User: My target is a DUF1659 domain-containing protein from Schleiferilactobacillus, and my binder is an antibody Fv.

Target: MNKVWLSSSIAFTLENESYKDGELTRRFQNIAEDATPEDIQAVGNALKALHAGDVIADTILTTQSHIG

Starting antibody: VH: EVQLVQSGAEVKKPGESLKISCKGSGYDFTYSSIGWVRQMPGKGLEWMGIIYMLGLDTRYSPSFQGQVTISADKSITTAYLQWSSLKASDTAMYYCARGTPGIRPALDHWGQGTLVTVSS VL: DIVMTQTPLSSPVTLGQPASISCRSSQSLLRTDGSTFLYWLQQRPGQPPRLLIYEVSKRFSGVPDRFSGSGAGTDFTLKISRVEAEDVGVYYCMQRNKLRFTFGGGTKVEIK

Co-folded model of the target and the binder:
């Protein structure tokens, strides 16, 4: 039985009083299979720097694989 | 299993500093948050603030902004709550709670609490 | 901040009978994506709080099915279909709609 990676994506939830409902989710497809927490943090920090007052409230890594 | 273990009870005098801890285990600490909740004797629950582990960002309740400091050390999976100068009105039970992994955090696992007594 | 108001303050209940706890928010908790982040906590005497219900009506792991949540907008209800001795404690509603958690004042459930 094999587990074969298909795809990964991330979603960052940014908090800022300027956003509708105080939050904005930014999603990224085609994330490398081997993305580390450090890699993900680096992306989040870059996104946060683009908008004054942003906080990274949540981050979701979604991975899909075939089982067969 | 998910566990949050807090530091032991404290007896302090007004004006003293204090730092209490909350150590998480049994889950990926990096993708989570830790919230701090105060419960004064015989009273309800009050959210004090939260730290998001990925960027170590903090957000405070307006009532506690400037009154306490929330921080964390990811290398030992521990969050902290700190006062620079305690008041008698800080006497309370303090809980840490994990924000759930996933889209919308809930406070799904709670520490055992740290009783802080501040008396003159 | 969104204010959460619970009623009743105290709910003495005969063993085996239902209990119903109400929570009202000062503004709608409905988000633009259709979700509602309304939670119920239980705090047994001498214990930390524990999560019972998340997202209005979803039972957390290990929570008995006698606990159910319902509601929408500004009005939410926690029901215990048949109160057991272990259900004694204080119940809190909690929301996290705009950047901050806020709690209701609590409802004490006790056996009469």
């Amino acid at each position: 039985m094999n587990k074969v990676w298909l795809s990964s994506s991330i979603a960052f939830t940014l908090e800022n009083e300027s956003y509708k409902d105080g939050e904005l989710t930014r999603r990224f497809q085609n994330i490398a299979e081997d993305a580390t927490p450090e890699d993900i943090q680096a992306v989040g920090n870059a996104l946060k720097a683009l908008h004054a007052g942003d906080v990274i409230a949540d981050t979701i890594l979604t991975t899909q694989s075939h089982i067969g | 299993e998910v566990q949050l273990v807090q530091s032991g009870a404290e007896v302090k005098k007004p004006g003293e500093s204090l730092k209490i801890s909350c150590k998480g285990s049994g889950y990926d600490f990096t993708y989570s948050s830790i919230g701090w909740v105060r419960q004064m004797p015989g009273k309800g629950l009050e959210w004090m603030g939260i730290i998001y582990m990925l960027g170590l960002d903090t957000r405070y309740s307006p009532s506690f902004q400037g009154q306490v400091t929330i921080s964390a050390d990811k290398s030992i999976t521990t969050a902290y709550l700190q006062w620079s100068s305690l008041k008698a009105s800080d006497t309370a039970m303090y809980y840490c709670a994990r924000g759930t992994p996933g889209i919308r955090p809930a406070l799904d696992h709670w520490g055992q609490g740290t009783l802080v007594t501040v008396s003159s | 901040d969104i204010v959460m108001t619970q009623t009743p303050l105290s709910s003495p209940v005969t063993l085996g009978q239902p209990a119903s706890i109400s929570c009202r928010s000062s503004q709608s908790l409905l988000r633009t994506d259709g979700s509602t982040f309304l939670y119920w906590l239980q705090q047994r005497p001498g214990q930390p709080p524990r999560l019972l219900i998340y997202e209005v009506s979803k039972r957390f792991s290990g929570v008995p099915d006698r606990f159910s949540g319902s509601g929408a907008g500004t009005d939410f209800t926690l029901k215990i279909s048949r109160v057991e001795a272990e259900d004694v404690g204080v119940y809190y509603c909690m929301q996290r709609n705009k950047l901050r958690f806020t709690f209701g004042g609590g409802t004490k459930v006790e056996i009469k």

What is the site like?

Expert: It spans helices, strands and a loop. The target offers nonpolar side chains such as Pro37, Ile40, Val55 and Ile56, the acids Glu15, Glu17, Asp21, Glu23 and Asp58, and the basic Lys20 and Lys48. Numbering runs sequentially along each chain, without an antibody scheme. All structures and binding outcomes here are predictions, with no measurements behind them.

User: Describe the change in predicted affinity from heavy L54I and R59F with light R31Y and T32I.

Expert: Heavy Leu54 rests against target Phe12, Gln41 and Ile56. Heavy Arg59 and light Arg31 form salt bridges with target Glu15 and Glu23 respectively, and light Thr32 hydrogen-bonds to target Asp21. Predicted affinity falls, and the variant has no reliable pose. Removing positive charges beside acids is a plausible cause. The starting antibody remains the parent, the best design so far.

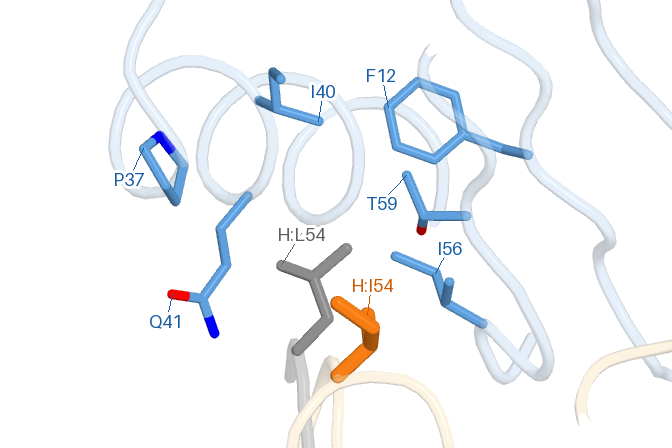
Heavy L54I, with the old side chain gray and the new one orange, near target Phe12, Gln41 and Ile56 in blue. These views use one predicted model apiece and draw its polar contacts as dashes; a bond that most other predictions lack is treated as absent in the text.

User: Do heavy I103L and P105S with light T32S and L99G bring stronger predicted binding than the parent's?

Expert: Heavy Ile103 grazes target Asp58, and heavy Pro105 has no steady partner. Light Thr32 meets target Lys20 and Asp21, while light Leu99 covers target Glu15, Asn16, Glu17 and Gly22. Yes, stronger binding is predicted, and this becomes the parent.

Light Ser32 retains a hydroxyl and the hydrogen bonds to Asp21. Light Gly99 only brushes Glu15, and light Lys98 now lies against Gly22. Heavy Ser105 skims target Ala57, while heavy Leu103 makes no lasting contact. These contacts don't reveal which swap helps.

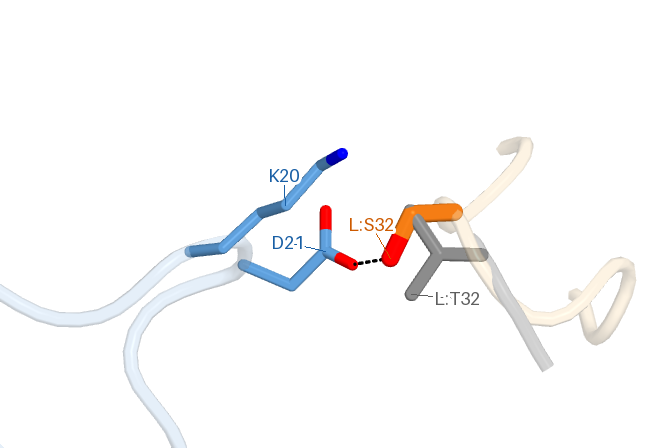
Light T32S beside target Lys20 and Asp21.

User: Would heavy Y52K help or hurt the interaction?

Expert: Heavy Tyr52 hydrogen-bonds to target Glu15 and lies against Val55 and Ala57. The swap is predicted to hurt badly, leaving no dependable pose. Lysine could pair with the glutamate, but it probably cannot replace a flat ring that covers nonpolar surface while positioning a hydroxyl.

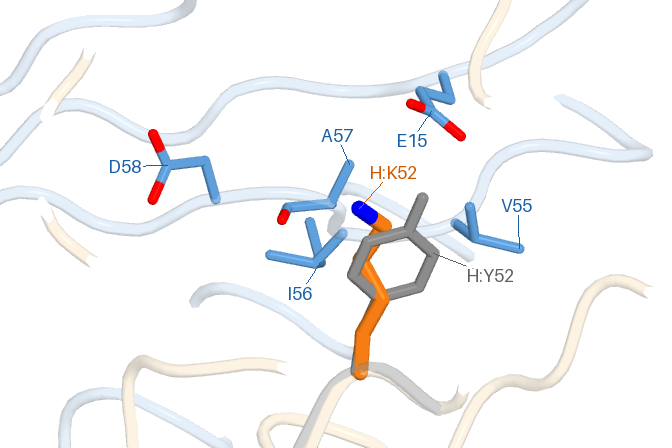
Heavy Y52K, laid onto the parent's pose, near target Glu15, Val55 and Ala57.

User: How does predicted affinity change with heavy D57F and light K98N?

Expert: Heavy Asp57 pairs with target Lys48 and touches Val55; light Lys98 touches target Gly22. Predicted affinity falls sharply, and the antibody cannot be placed with confidence. Losing the salt bridge is a likely cause, though the swaps are not separated.

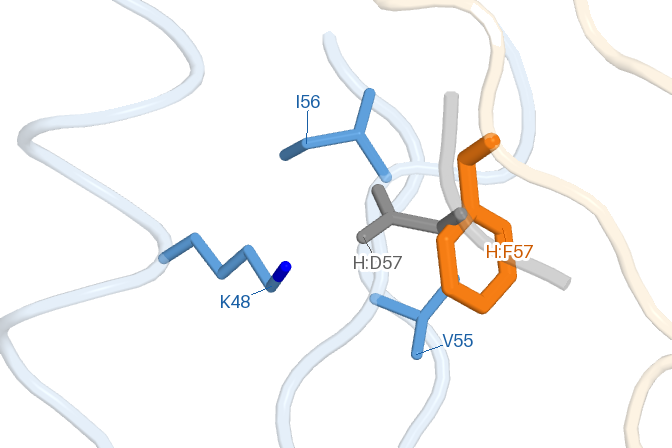
Heavy D57F near target Lys48, Val55 and Ile56.

User: Do heavy S33N, Y52G, L54D and D57S strengthen modelled binding?

Expert: Heavy Ser33 has no steady contact, but the other three together engage target Glu15, Gln41, Lys48 and the Val55 to Ala57 stretch. No, modelled binding weakens, with no trustworthy pose. Deleting a ring, charging a nonpolar contact and removing Lys48's partner could each contribute.

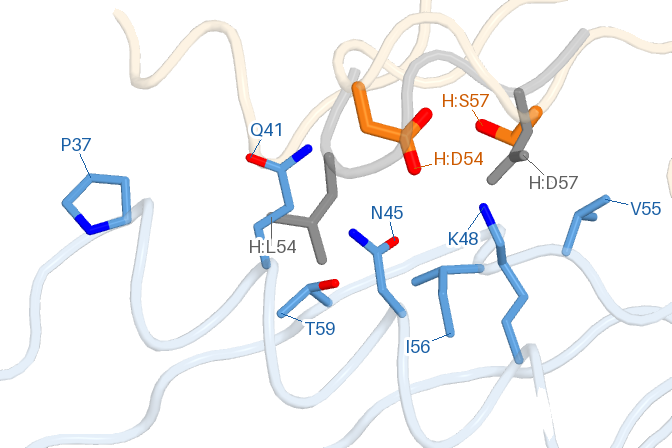
Heavy L54D and D57S, laid onto the parent's pose, near target Gln41, Lys48, Val55 and Ile56.

User: Would light R100L help or hurt?

Expert: In this parent, light Arg100 only grazes target Glu17. The prediction is neither, really, so the parent stays. Leucine finds no steady partner, which suggests that the faint contact is worth little.

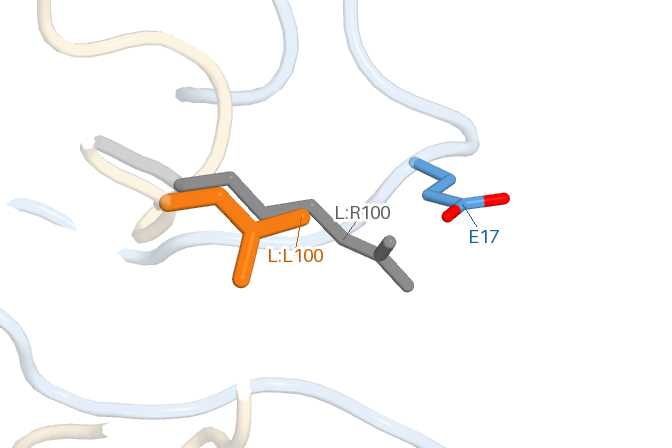
Light R100L near target Glu17.

User: Describe the predicted effect of heavy Y31M and D57Y with light S32Y and K98H.

Expert: Heavy Tyr31 sits against target Pro37, Ile40 and Thr59, and heavy Asp57 pairs with target Lys48. Light Ser32 and Lys98 meet the target loop from Lys20 to Gly22. Predicted affinity drops steeply, and no convincing pose emerges. The lost charge pair or extra bulk at the loop may be responsible, but too much changes to tell.

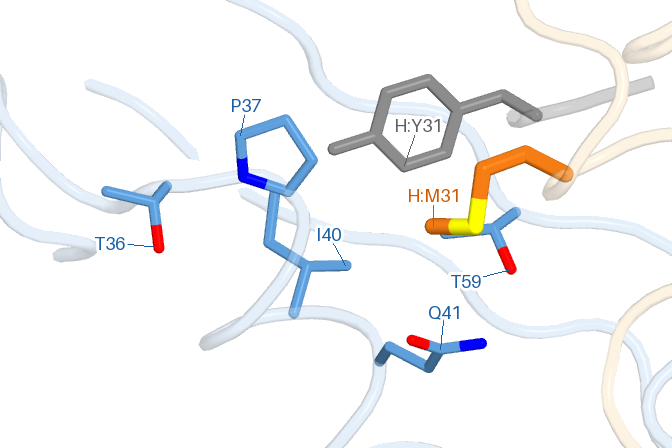
Heavy Y31M near target Pro37, Ile40 and Thr59.

User: Is stronger binding expected from heavy Y31H, Y52K, G55T and G102N?

Expert: The tyrosines cover the target patches around Pro37 and Val55. Heavy Gly55 brushes target Asn45 and Lys48, and heavy Gly102 makes a backbone hydrogen bond to target Asp58. No, expected binding weakens greatly, and the pose is uncertain. Y52K is very damaging alone, so this says little about its companions.

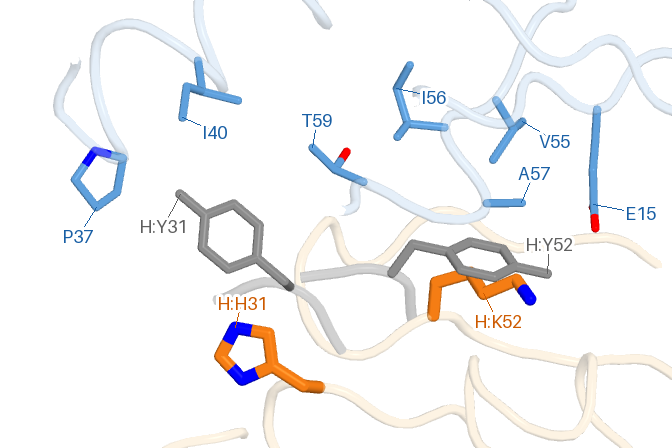
Heavy Y52K and Y31H near target Glu15, Pro37, Ile40 and Val55.

User: Would light G99V help or hurt?

Expert: Light Gly99 makes only glancing contact with target Glu15. Neither, really: predicted binding is about the same, and glycine stays. Valine covers target Glu15, Asn16, Glu17 and Gly22, but light Arg96 loses a salt bridge to target Glu23. The gain and loss may cancel.

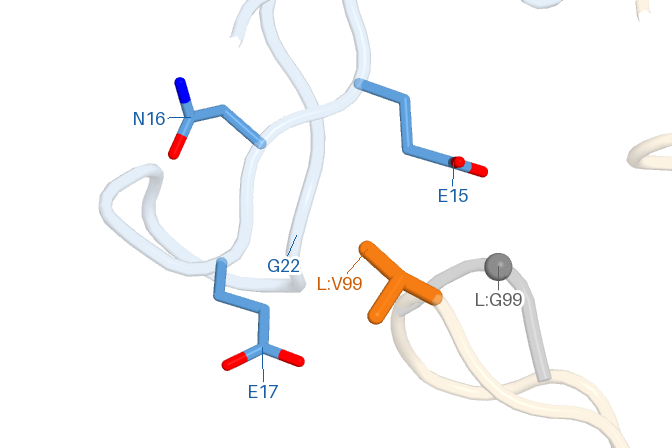
Light G99V near target Glu15, Asn16, Glu17 and Gly22.

User: What happens to predicted affinity with heavy G102E?

Expert: Heavy Gly102 bonds through its backbone to target Asp58. Predicted affinity rises greatly, making this the new parent.

The glutamate itself has no steady target contact. Instead, heavy Pro101 settles against target Asp58, heavy Thr30 reaches target Pro37, and heavy Arg59 gains a salt bridge to target Glu17. Some light-chain contacts with target Lys20, Asp21 and Glu23 disappear. The benefit seems indirect, perhaps because replacing a flexible glycine favors a useful shape of CDR-H3, the heavy chain's third binding loop.

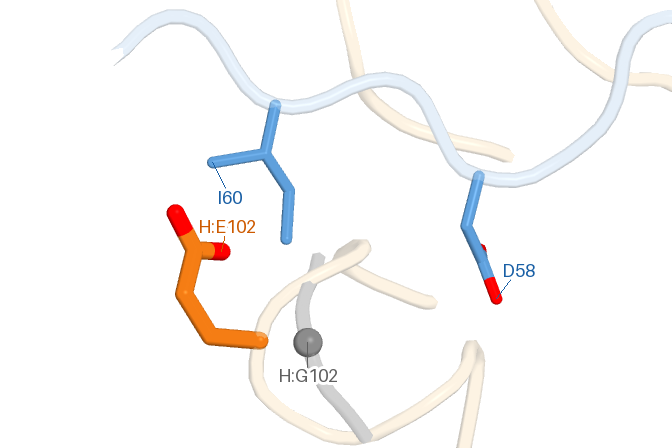
Heavy G102E near target Asp58 and Ile60.

User: Do heavy D28S and T100E with light R96K and R100L improve predicted binding?

Expert: Heavy Asp28 has no steady partner, and heavy Thr100 skims target Asp58. Light Arg96 bridges target Glu15 and Asp58, and light Arg100 now pairs with target Glu17. No; predicted binding roughly matches the parent's, so nothing is kept.

Light Lys96 holds only Glu15, and the other new residues make no lasting contact. Heavy Tyr31, Tyr52 and Leu54 gain packing, possibly offsetting losses that include heavy Arg104's salt bridge to target Glu23.

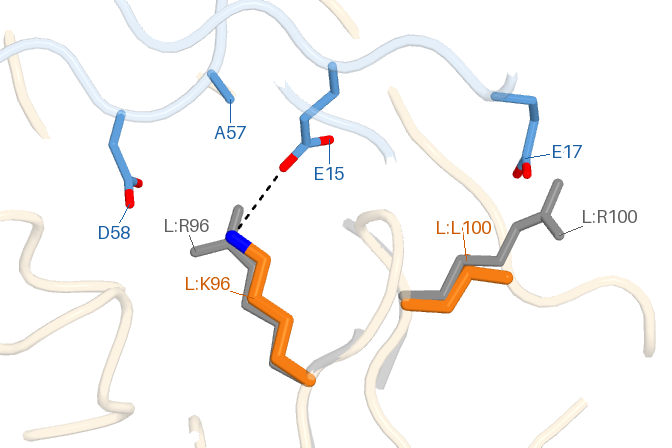
Light R96K and R100L near target Glu15, Glu17 and Asp58.

User: Would heavy D28S with heavy L103I help or hurt?

Expert: Neither old residue touches the target steadily. The pair is predicted to hurt a great deal. Neither new residue makes steady contact, but the interface shifts: heavy Thr30, Arg59 and Pro101 lose contacts, while heavy Leu54 and light Arg31 gain some. D28S appears in the previous, neutral variant, so L103I is the likelier culprit. Isoleucine branches closer to the backbone and might distort CDR-H3.

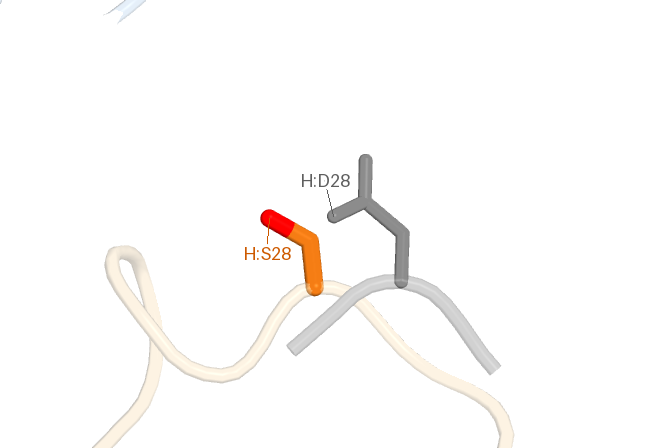
Heavy D28S, with no target residue close enough to draw.

User: Describe the change in predicted affinity from light R100L and F101Y.

Expert: Light Arg100 pairs with target Glu17, and light Phe101 has no regular target contact. Predicted affinity holds steady, and the parent stays. Neither new side chain engages the target, and heavy Arg104 loses its salt bridge to target Asp58. Apparently some salt bridges can go at little net cost.

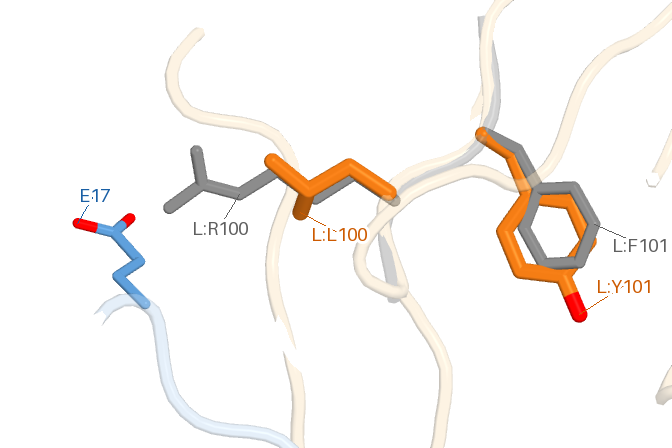
Light R100L and F101Y near target Glu17.

User: Does heavy T100D with light R100L bring stronger computed binding?

Expert: Heavy Thr100 brushes target Asp58, and light Arg100 pairs with target Glu17. Yes, computed binding strengthens, and both swaps enter the parent.

Neither new residue contacts the target steadily. Heavy Tyr52, Leu54 and Glu102 gain packing against target Ile56, Phe12 and Ile60 respectively, while heavy Arg59 releases Glu17. Since R100L alone is neutral in an earlier parent, T100D may be adjusting the loop, though it is never tested separately.

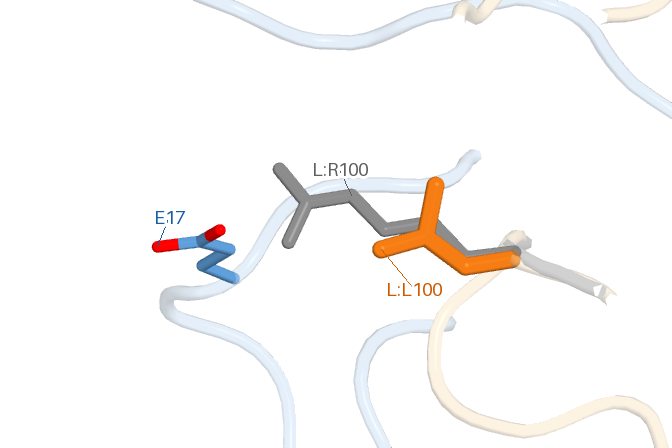
Light R100L beside target Glu17.

User: Would heavy M53P with light R96K help or hurt?

Expert: Heavy Met53 has no steady target contact, while light Arg96 bridges target Glu15 and Asp58. The swaps are predicted to hurt severely, and no reliable pose remains. R96K is tolerated in an earlier combination, so suspicion falls on proline, which could constrain the backbone between heavy Tyr52 and Leu54.

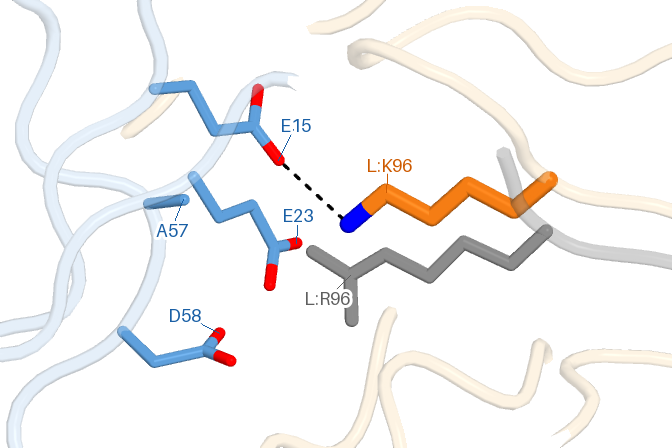
Light R96K near target Glu15, Glu23 and Asp58.

User: How does predicted affinity respond to heavy D100T and E102G with light G99L and L100R?

Expert: Heavy Glu102 rests on target Ile60, and light Gly99 grazes target Glu15. Heavy Asp100 and light Leu100 lack steady partners. Predicted affinity falls a long way.

Light Leu99 regains its original packing and light Arg100 its bridge to target Glu17, while heavy Thr100 and Gly102 make no lasting contact. Heavy Thr30, Tyr31 and Tyr52 lose target Pro37, Ile40 and Ile56 respectively. Undoing the CDR-H3 swaps probably outweighs the contacts gained.

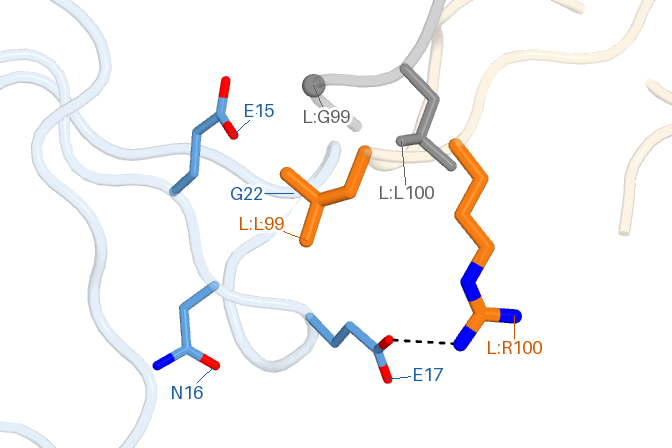
Light G99L and L100R near target Glu15, Asn16, Glu17 and Gly22.

User: Does heavy D57R give stronger predicted binding than the parent's?

Expert: Heavy Asp57 pairs with target Lys48, lies against Val55 and Ile56, and hydrogen-bonds to the Ile56 backbone. No, predicted binding weakens greatly, leaving no credible pose. A long, positive arginine probably repels the lysine that aspartate attracts.

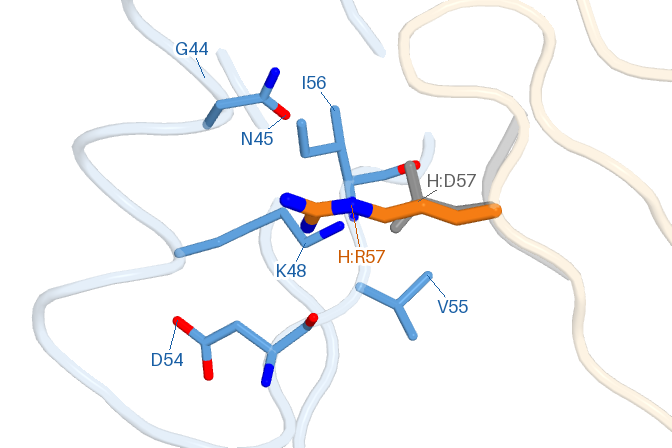
Heavy D57R, laid onto the parent's pose, near target Lys48, Val55 and Ile56.

User: Which design is best overall?

Expert: The one carrying heavy T100D, G102E, I103L and P105S with light T32S, L99G and R100L. Its predicted binding is far better than the starting antibody's, and confidence in its modelled interface is moderate.

Its sequence: VH: EVQLVQSGAEVKKPGESLKISCKGSGYDFTYSSIGWVRQMPGKGLEWMGIIYMLGLDTRYSPSFQGQVTISADKSITTAYLQWSSLKASDTAMYYCARGDPELRSALDHWGQGTLVTVSS VL: DIVMTQTPLSSPVTLGQPASISCRSSQSLLRSDGSTFLYWLQQRPGQPPRLLIYEVSKRFSGVPDRFSGSGAGTDFTLKISRVEAEDVGVYYCMQRNKGLFTFGGGTKVEIK

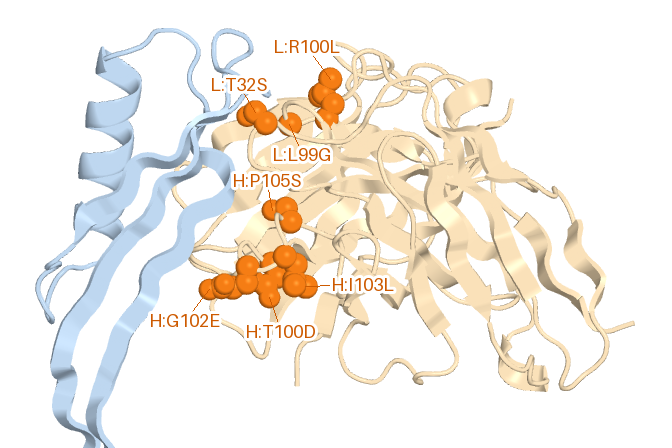
The whole final complex, with the target pale blue, the antibody pale orange and side chains that differ from the start as orange spheres.

User: What does this target want from a binder?

Expert: The predictions favor aromatic or nonpolar side chains on the target's nonpolar patches: heavy Tyr31 on Ile40, Thr59 and Leu61, heavy Leu54 by Phe12, and heavy Tyr52 along Val55 to Ala57, with a hydrogen bond to Glu15.

They also favor matched charges. Heavy Asp57 faces target Lys48, while heavy Arg59 and Arg104 and light Arg31 and Arg96 meet the acidic patch of target Glu15, Glu23 and Asp58. A small hydroxyl side chain at light position 32 suits target Asp21.

In CDR-H3, heavy Pro101 and Ser105 engage the target strand at Asp58. The predictions favor heavy Glu102, and less certainly Asp100 and Leu103, probably for their effect on loop shape. Light positions 99 and 100 look more forgiving.

The changes to avoid are lysine at heavy 52 and loss of the acid at heavy 57, and probably also proline at heavy 53 and isoleucine at heavy 103.